Side-chain chemistry of a minibinder against an ArsR family regulator

How does a small helical protein cover a surface where acidic side chains, an arginine, a tryptophan and exposed backbone all lie close together? That is the problem posed by this site on an ArsR family transcriptional regulator from Holophagaceae. Every structure and binding outcome here comes from computational prediction rather than measurement.

The target sequence is: MTSDPLRPLVDTLKALAHPVRLRILALLHAGELCVCEVAEVLGLAPSTVSEHLTGLRRAGLVREWKVGRWVHVALSDEASARPLLEALWPLMAGAEAELSRDRAQAQALRCDPCTPSDCPPSRTFKEPA

The starting binder, 82 residues long, is: GVDDVFDAFEREFNRLMRTRRYRRHRRRIRRDFRRFKREFRRAKRRGPMTFDELEDAMFDFMLNSPYGLSFYRYFKRLRARA

Predicted structure:
Amino acid sequence: MTSDPLRPLVDTLKALAHPVRLRILALLHAGELCVCEVAEVLGLAPSTVSEHLTGLRRAGLVREWKVGRWVHVALSDEASARPLLEALWPLMAGAEAELSRDRAQAQALRCDPCTPSDCPPSRTFKEPA
Amino acid sequence: GVDDVFDAFEREFNRLMRTRRYRRHRRRIRRDFRRFKREFRRAKRRGPMTFDELEDAMFDFMLNSPYGLSFYRYFKRLRARA
């Protein structure tokens, strides 16, 4: 195993091989969210989403941070993640109906119980002025 | 008080559990809520409970249950009216 240069890529591809994880990435493509918001959209417990995010984080595809009690998540901003993520988006085009519904639900969610300071309005794609 | 807010939340929770929205996860959500109720009652025996303590327990329930954010937001609205 010490002489297998493809192992890191294999591990990353294995981390992606889950429909829930692909839905998470597609949601985060639209902007950062709280873990609880991702969970609400997917109909999962936040603890279950956190388990998926651990796999994605280990693969270098997402980043997490706390603001107060709330966990925020976004796509990784590392240059090493960008080529894979950019290749991934068109491959999910066949699921656009489901992914569009996920994004609409996320957009409709308000993080009022999270407190206004813990849920920034960055859940949509940023557009030039 | 705290008991009145908890009772109001439980009444609405039981009503929501009968709707179609939660059908797929109903058994799981009811189990999670029963565990939360046991912990709430145990905490009350140790002393008077504040709204902040009830909110903390509700936050933990939210973290462990499908659709937990919806229930947590409803609790926050009840608390605001208390």
């Amino acid at each position: 195993m010490t002489s297998d240069p493809l192992r890191p890529l294999v591990d990353t591809l294995k981390a992606l091989a889950h429909p829930v994880r692909l839905r998470i990435l597609a949601l985060l493509h639209a902007g950062e969210l709280c873990v609880c918001e991702v969970a609400e959209v997917l109909g999962l417990a936040p603890s279950t989403v956190s388990e998926h995010l651990t796999g994605l984080r280990r693969a270098g595809l997402v980043r997490e941070w706390k603001v107060g009690r709330w966990v925020h998540v976004a796509l990784s901003d590392e240059a090493s993640a960008r080529p894979l993520l950019e290749a991934l988006w068109p491959l999910m085009a066949g699921a656009e109906a489901e992914l569009s519904r996920d994004r609409a639900q996320a957009q409709a969610l308000r993080c009022d119980p999270c407190t206004p300071s813990d849920c920034p309005p960055s859940r949509t794609f940023k557009e030039p002025a | 008080g705290v008991d009145d807010v908890f009772d109001a939340f439980e009444r609405e929770f039981n009503r929501l559990m009968r709707t179609r929205r939660y059908r797929r996860h109903r058994r799981r959500i009811r189990r999670d809520f029963r565990r939360f109720k046991r912990e709430f009652r145990r905490a009350k025996r140790r002393g008077p409970m504040t709204f902040d303590e009830l909110e903390d327990a509700m936050f933990d329930f939210m973290l462990n249950s499908p659709y937990g954010l919806s229930f947590y937001r409803y609790f926050k609205r009840l608390r605001a009216r208390a």

The binder's third helix meets target Ser47, Arg69 and Trp70, while its fourth helix and the preceding loop gather around target Glu40. Each variant is made from the best design so far, the template, and compared with it. Substitutions are always in the binder.

We begin in the third helix with F59N and N64M. Phe59 rests against target Arg69 and Trp70, while Asn64 only grazes target Ala45 and Ser47. The variant ranks far lower, with no reliable bound arrangement. Losing the aromatic ring is a plausible cause, though the two substitutions are not separated.

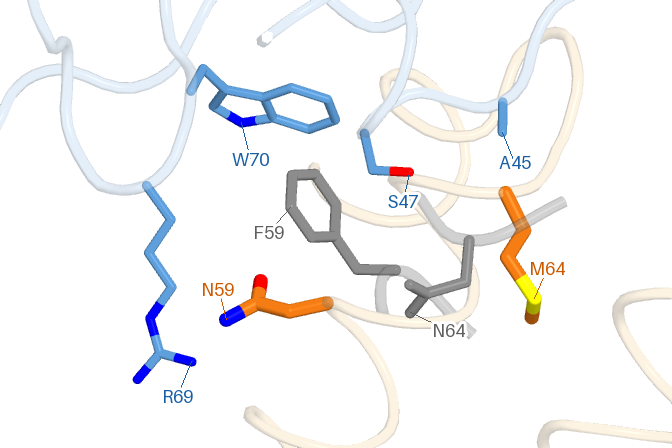
F59N and N64M with target Ala45, Ser47, Arg69 and Trp70, showing old side chains in gray, new ones in orange and target residues in blue. Dashes in these pictures mark polar contacts in a single prediction; some don't hold up in repeat predictions, and the text doesn't count them.

G68F and K76T alter the fourth helix, where Gly68 brushes target Glu40 and Lys76 has no lasting target contact. Together they are predicted to weaken binding, and the binder's placement becomes uncertain. A phenyl ring may be hard to fit where there was no side chain.

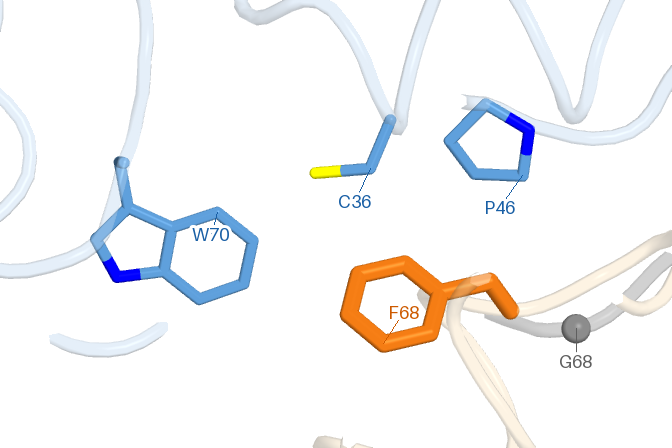
G68F with target Cys36, Pro46 and Trp70.

Next, N64E accompanies L69A. Asn64 is peripheral, whereas Leu69, in the fourth helix, lies against target Cys36, Glu37 and Glu40 and hydrogen-bonds to Glu40 through its backbone. This is a much poorer predicted binder, without a dependable complex. Alanine keeps the backbone groups but probably leaves the leucine's space unfilled.

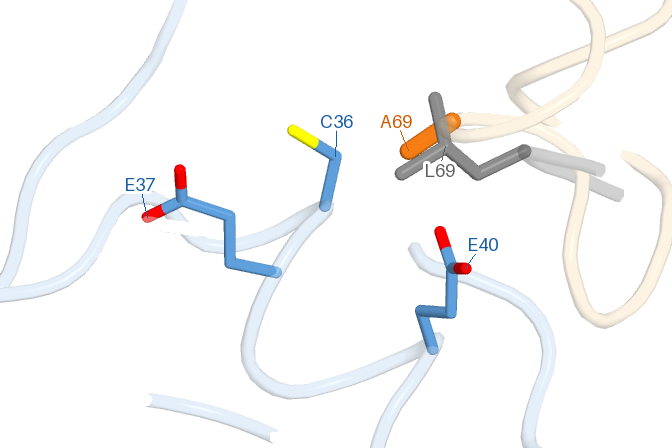
L69A with target Cys36, Glu37 and Glu40.

N64Q alone lengthens the amide that skims target Ala45 and Ser47. It is predicted to be neutral, so the starting design remains the template. Glutamine makes the same light contacts, suggesting that the extra methylene finds little to engage.

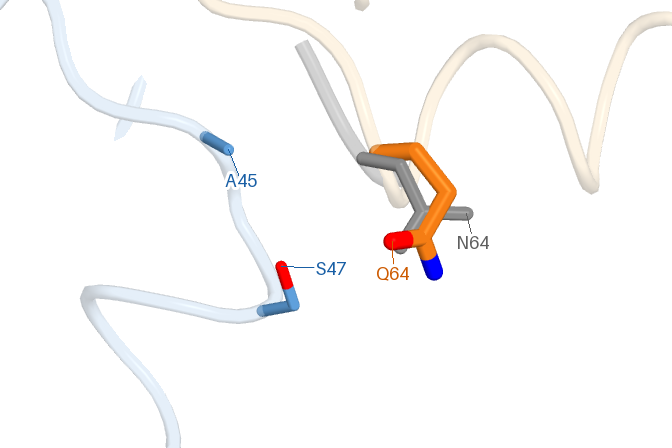
N64Q with target Ala45 and Ser47.

L63M changes a third-helix residue whose backbone hydrogen-bonds to target Ser47. The substitution is predicted to strengthen binding and enters the template. Met63 keeps those bonds and adds packing against target Pro46. Its longer, unbranched side chain probably reaches the proline ring more easily than leucine does.

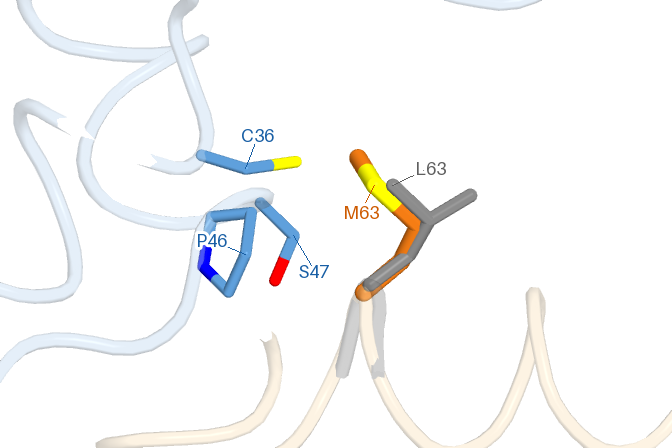
L63M with target Cys36, Pro46 and Ser47.

Now consider M62I with R73H. Met62, in the third helix, contacts target Cys36 and Trp70. Arg73, in the fourth, forms a salt bridge to target Glu37, hydrogen-bonds to the target's Leu109 backbone and leans on its Asp112. The pair is predicted to be strongly deleterious, and no clear binding mode emerges. Both replacements are shorter, so either could lose the necessary reach.

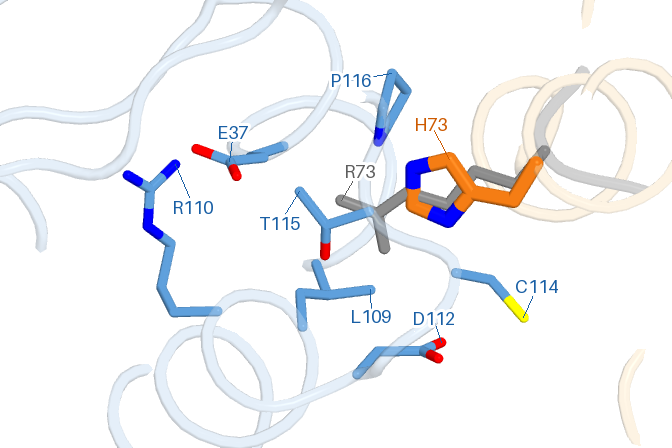
R73H with target residues including Glu37, Leu109 and Asp112.

Y72G removes a fourth-helix ring that sits against target Trp70. Predicted binding weakens sharply, and the binder cannot be placed with confidence. This single substitution shows that Tyr72 matters in the model, although glycine may cost both aromatic packing and helix stability.

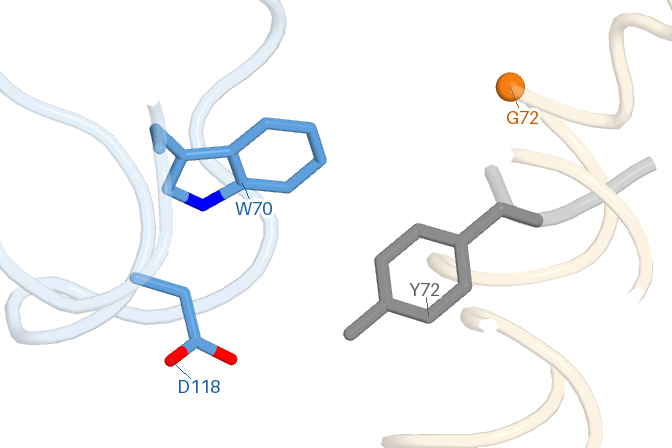
Y72G laid onto the template's pose, with target Trp70 and Asp118.

L69H and S70H change neighbors that both hydrogen-bond to target Glu40; in this template Leu69 also touches target Cys36, Glu37 and Trp70. The variant ranks far lower and has no trustworthy pose. Histidine may be too polar for the leucine's place, or too bulky for the serine's.

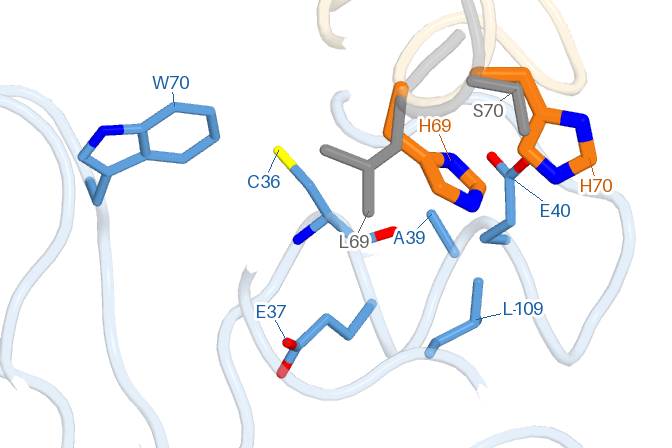
L69H and S70H laid onto the template's pose, with target residues including Cys36, Glu37, Glu40 and Trp70.

E55L and D56T remove acids from the third helix. Glu55 sits near the like charge of target Asp118, while Asp56 pairs with target Arg69. The result is a much poorer predicted binder of uncertain orientation. Losing the salt bridge may outweigh any relief from repulsion.

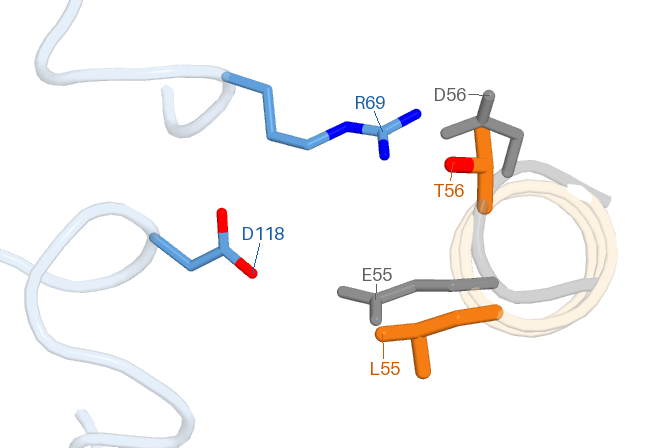
E55L and D56T laid onto the template's pose, with target Arg69 and Asp118.

S65V comes with F71L. Ser65, in the loop, lightly touches target Leu44, Ala45 and Pro46, and Phe71, in the fourth helix, has no steady target partner. The pair is predicted to be beneficial, and both are carried forward. Neither new residue gains contacts, while binder Arg21 loses its salt bridge to target Glu40 and binder His25 its hydrogen bond to target Gly43. The contacts do not explain this gain.

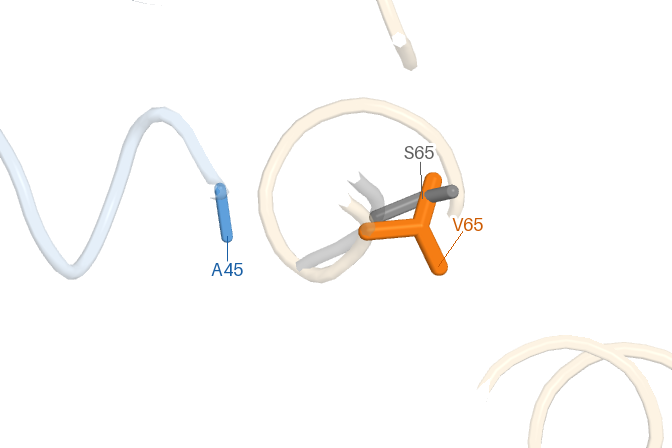
S65V with target Ala45.

R28E reverses a second-helix charge that grazes target Ala45, and A80I enlarges a fourth-helix residue with no persistent target contact. This variant ranks far lower. The new residues engage no more than the old. Elsewhere, binder Asp60 gains a salt bridge to target Arg69, but Met62 leaves target Trp70, and Met63 loses target Pro46 and its backbone-to-backbone bond with target Ser47. The cost may come indirectly, through a shift of the third helix.

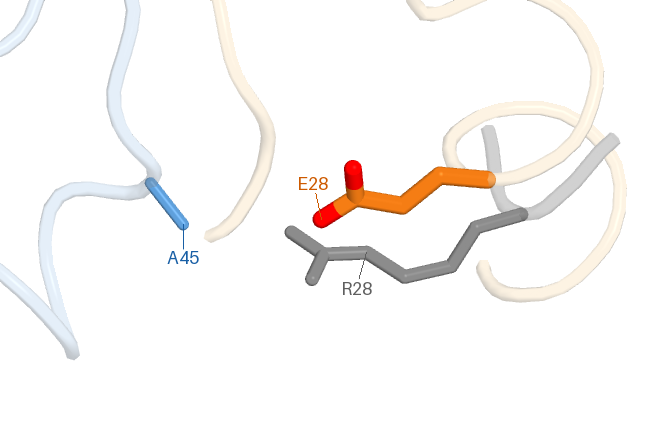
R28E with target Ala45.

F59E and M63L replace the ring against target Arg69 and Trp70 and the methionine beside target Pro46 and Ser47. They are predicted to weaken binding greatly. Glu59 forms a salt bridge to Arg69 but gives up the packing, and Leu63 trades its contacts for Trp70, which binder Met62 and Leu69 no longer touch. New contacts elsewhere, including binder Pro66 on target Ala45, apparently cannot offset this rearrangement.

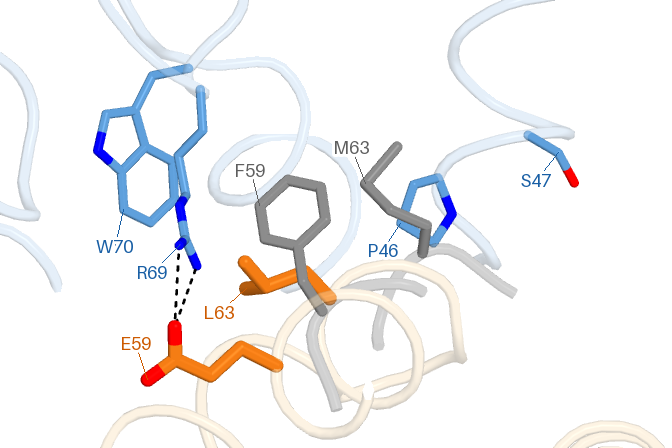
F59E and M63L with target Pro46, Ser47, Arg69 and Trp70.

With F59M and Y72R, both aromatic residues touching target Trp70 become flexible chains. The combination is predicted to be strongly deleterious, yielding no well-defined complex. Methionine is still hydrophobic and arginine can stack on tryptophan, but here they may not reproduce the rings' fit.

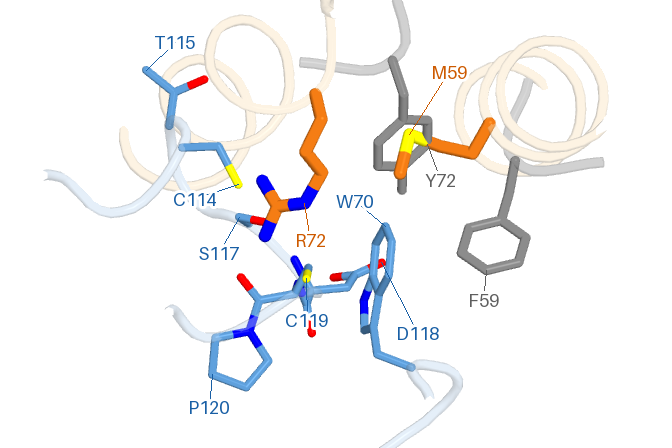
F59M and Y72R laid onto the template's pose, with target residues including Trp70 and Asp118.

E55Q neutralizes the acid near target Asp118, while Y67G removes a loop ring lying on target Glu40 and Gly43. The variant ranks lower. Gln55 hydrogen-bonds to Asp118 and binder Asp60 pairs with target Arg69, but Gly67 only skims target Glu40 and Leu44, and binder Gly68 loses a backbone bond to Glu40. A looser, less well packed loop probably outweighs the polar gains.

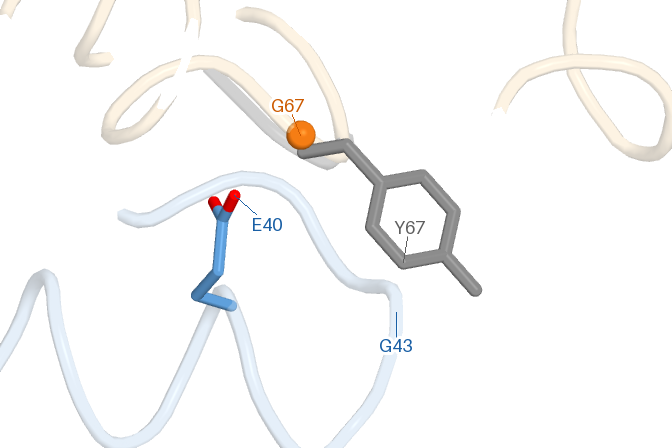
Y67G with target Glu40 and Gly43.

R21K is paired with A57L. Arg21, in a loop, now only brushes target Glu40, and Ala57, in the third helix, has no steady target contact. This is a better predicted binder and becomes the template. Lys21 forms a salt bridge to Glu40, although binder Gly68 loses its backbone bond there. The restored charge pair may help, but Leu57, still without a target partner, could contribute through the binder's own fold.

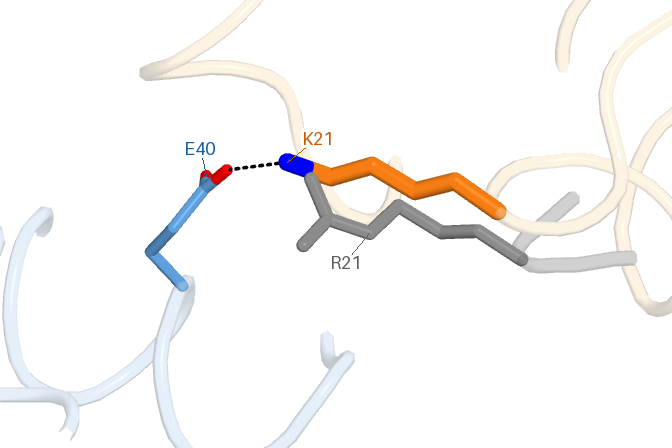
R21K with target Glu40.

N64E now appears alone, at the position grazing target Ala45 and Ser47. Predicted binding is essentially unchanged, and the template keeps Asn64. Glu64 gains a hydrogen bond to Ser47, perhaps offset by the cost of shedding water. This tolerance points to L69A as the likelier cause of the earlier paired loss, though the template has since changed.

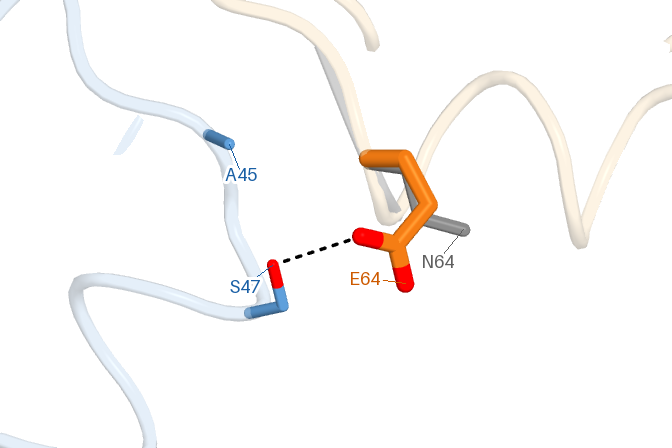
N64E with target Ala45 and Ser47.

F59E and Y67F alter the ring on target Arg69 and Trp70 and the ring on target Glu40 and Gly43. The variant ranks far lower. Phe67 retains the tyrosine's contacts, and Glu59 keeps both partners while adding a salt bridge to Arg69. Binder Arg77 pairs with target Asp112, but binder Leu69 exchanges target Cys36 and Trp70 for Pro116. A carboxylate at position 59 may disturb the nonpolar cluster, though its effect is not isolated.

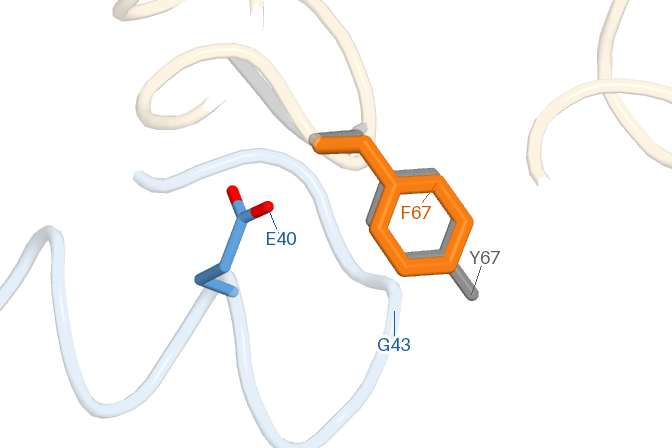
Y67F with target Glu40 and Gly43.

V2A and M58A trim residues in the first and third helices, neither in steady contact with the target. They are predicted to be neutral and are not retained. The alanines also make no lasting target contact, so this bulk seems dispensable for predicted binding.

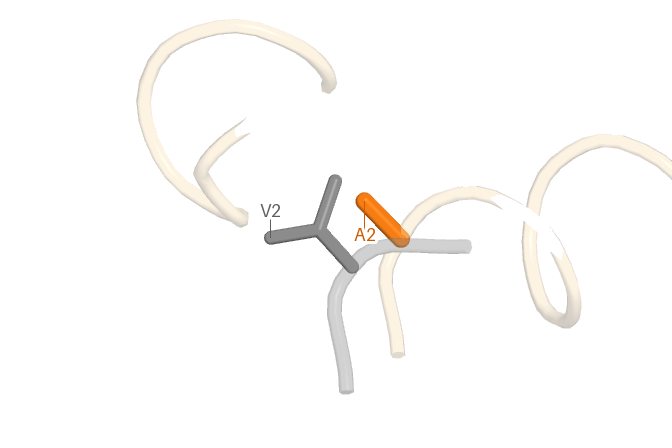
V2A, with no target residue near enough to be drawn.

The best design therefore carries R21K, A57L, L63M, S65V and F71L. It ranks far higher than the start, and its interface is predicted with confidence.

Its sequence is: GVDDVFDAFEREFNRLMRTRKYRRHRRRIRRDFRRFKREFRRAKRRGPMTFDELEDLMFDFMMNVPYGLSLYRYFKRLRARA

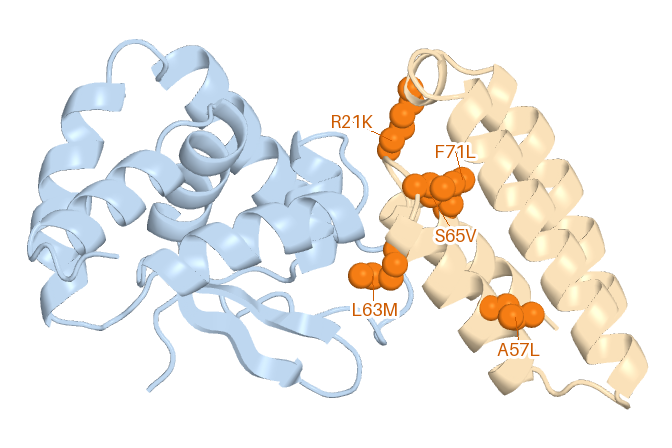
The final complex, with the target pale blue, the binder pale orange and side chains that differ from the start as orange spheres.

What does this target want? The predictions favor a hydrophobic cluster around target Trp70 and Cys36, built from aromatic Phe59 and Tyr72 and nonpolar Met62 and Leu69 in the binder. They also favor methionine over leucine at binder position 63, reaching target Pro46 while its backbone bonds to target Ser47. The evidence is cleanest for positions 63 and 72, each changed alone.

Around that cluster, the favored design meets target Glu40 with a cation at binder position 21, a ring at 67 and a small hydrogen-bonding side chain at 70. It offers Asp56 to target Arg69 and the long Arg73 to the target's Leu109 backbone, while binder position 64 accepts several polar residues. The predictions argue against shrinking the cluster's side chains, making them polar, or replacing interface rings with glycine, even when a new salt bridge or hydrogen bond comes in exchange.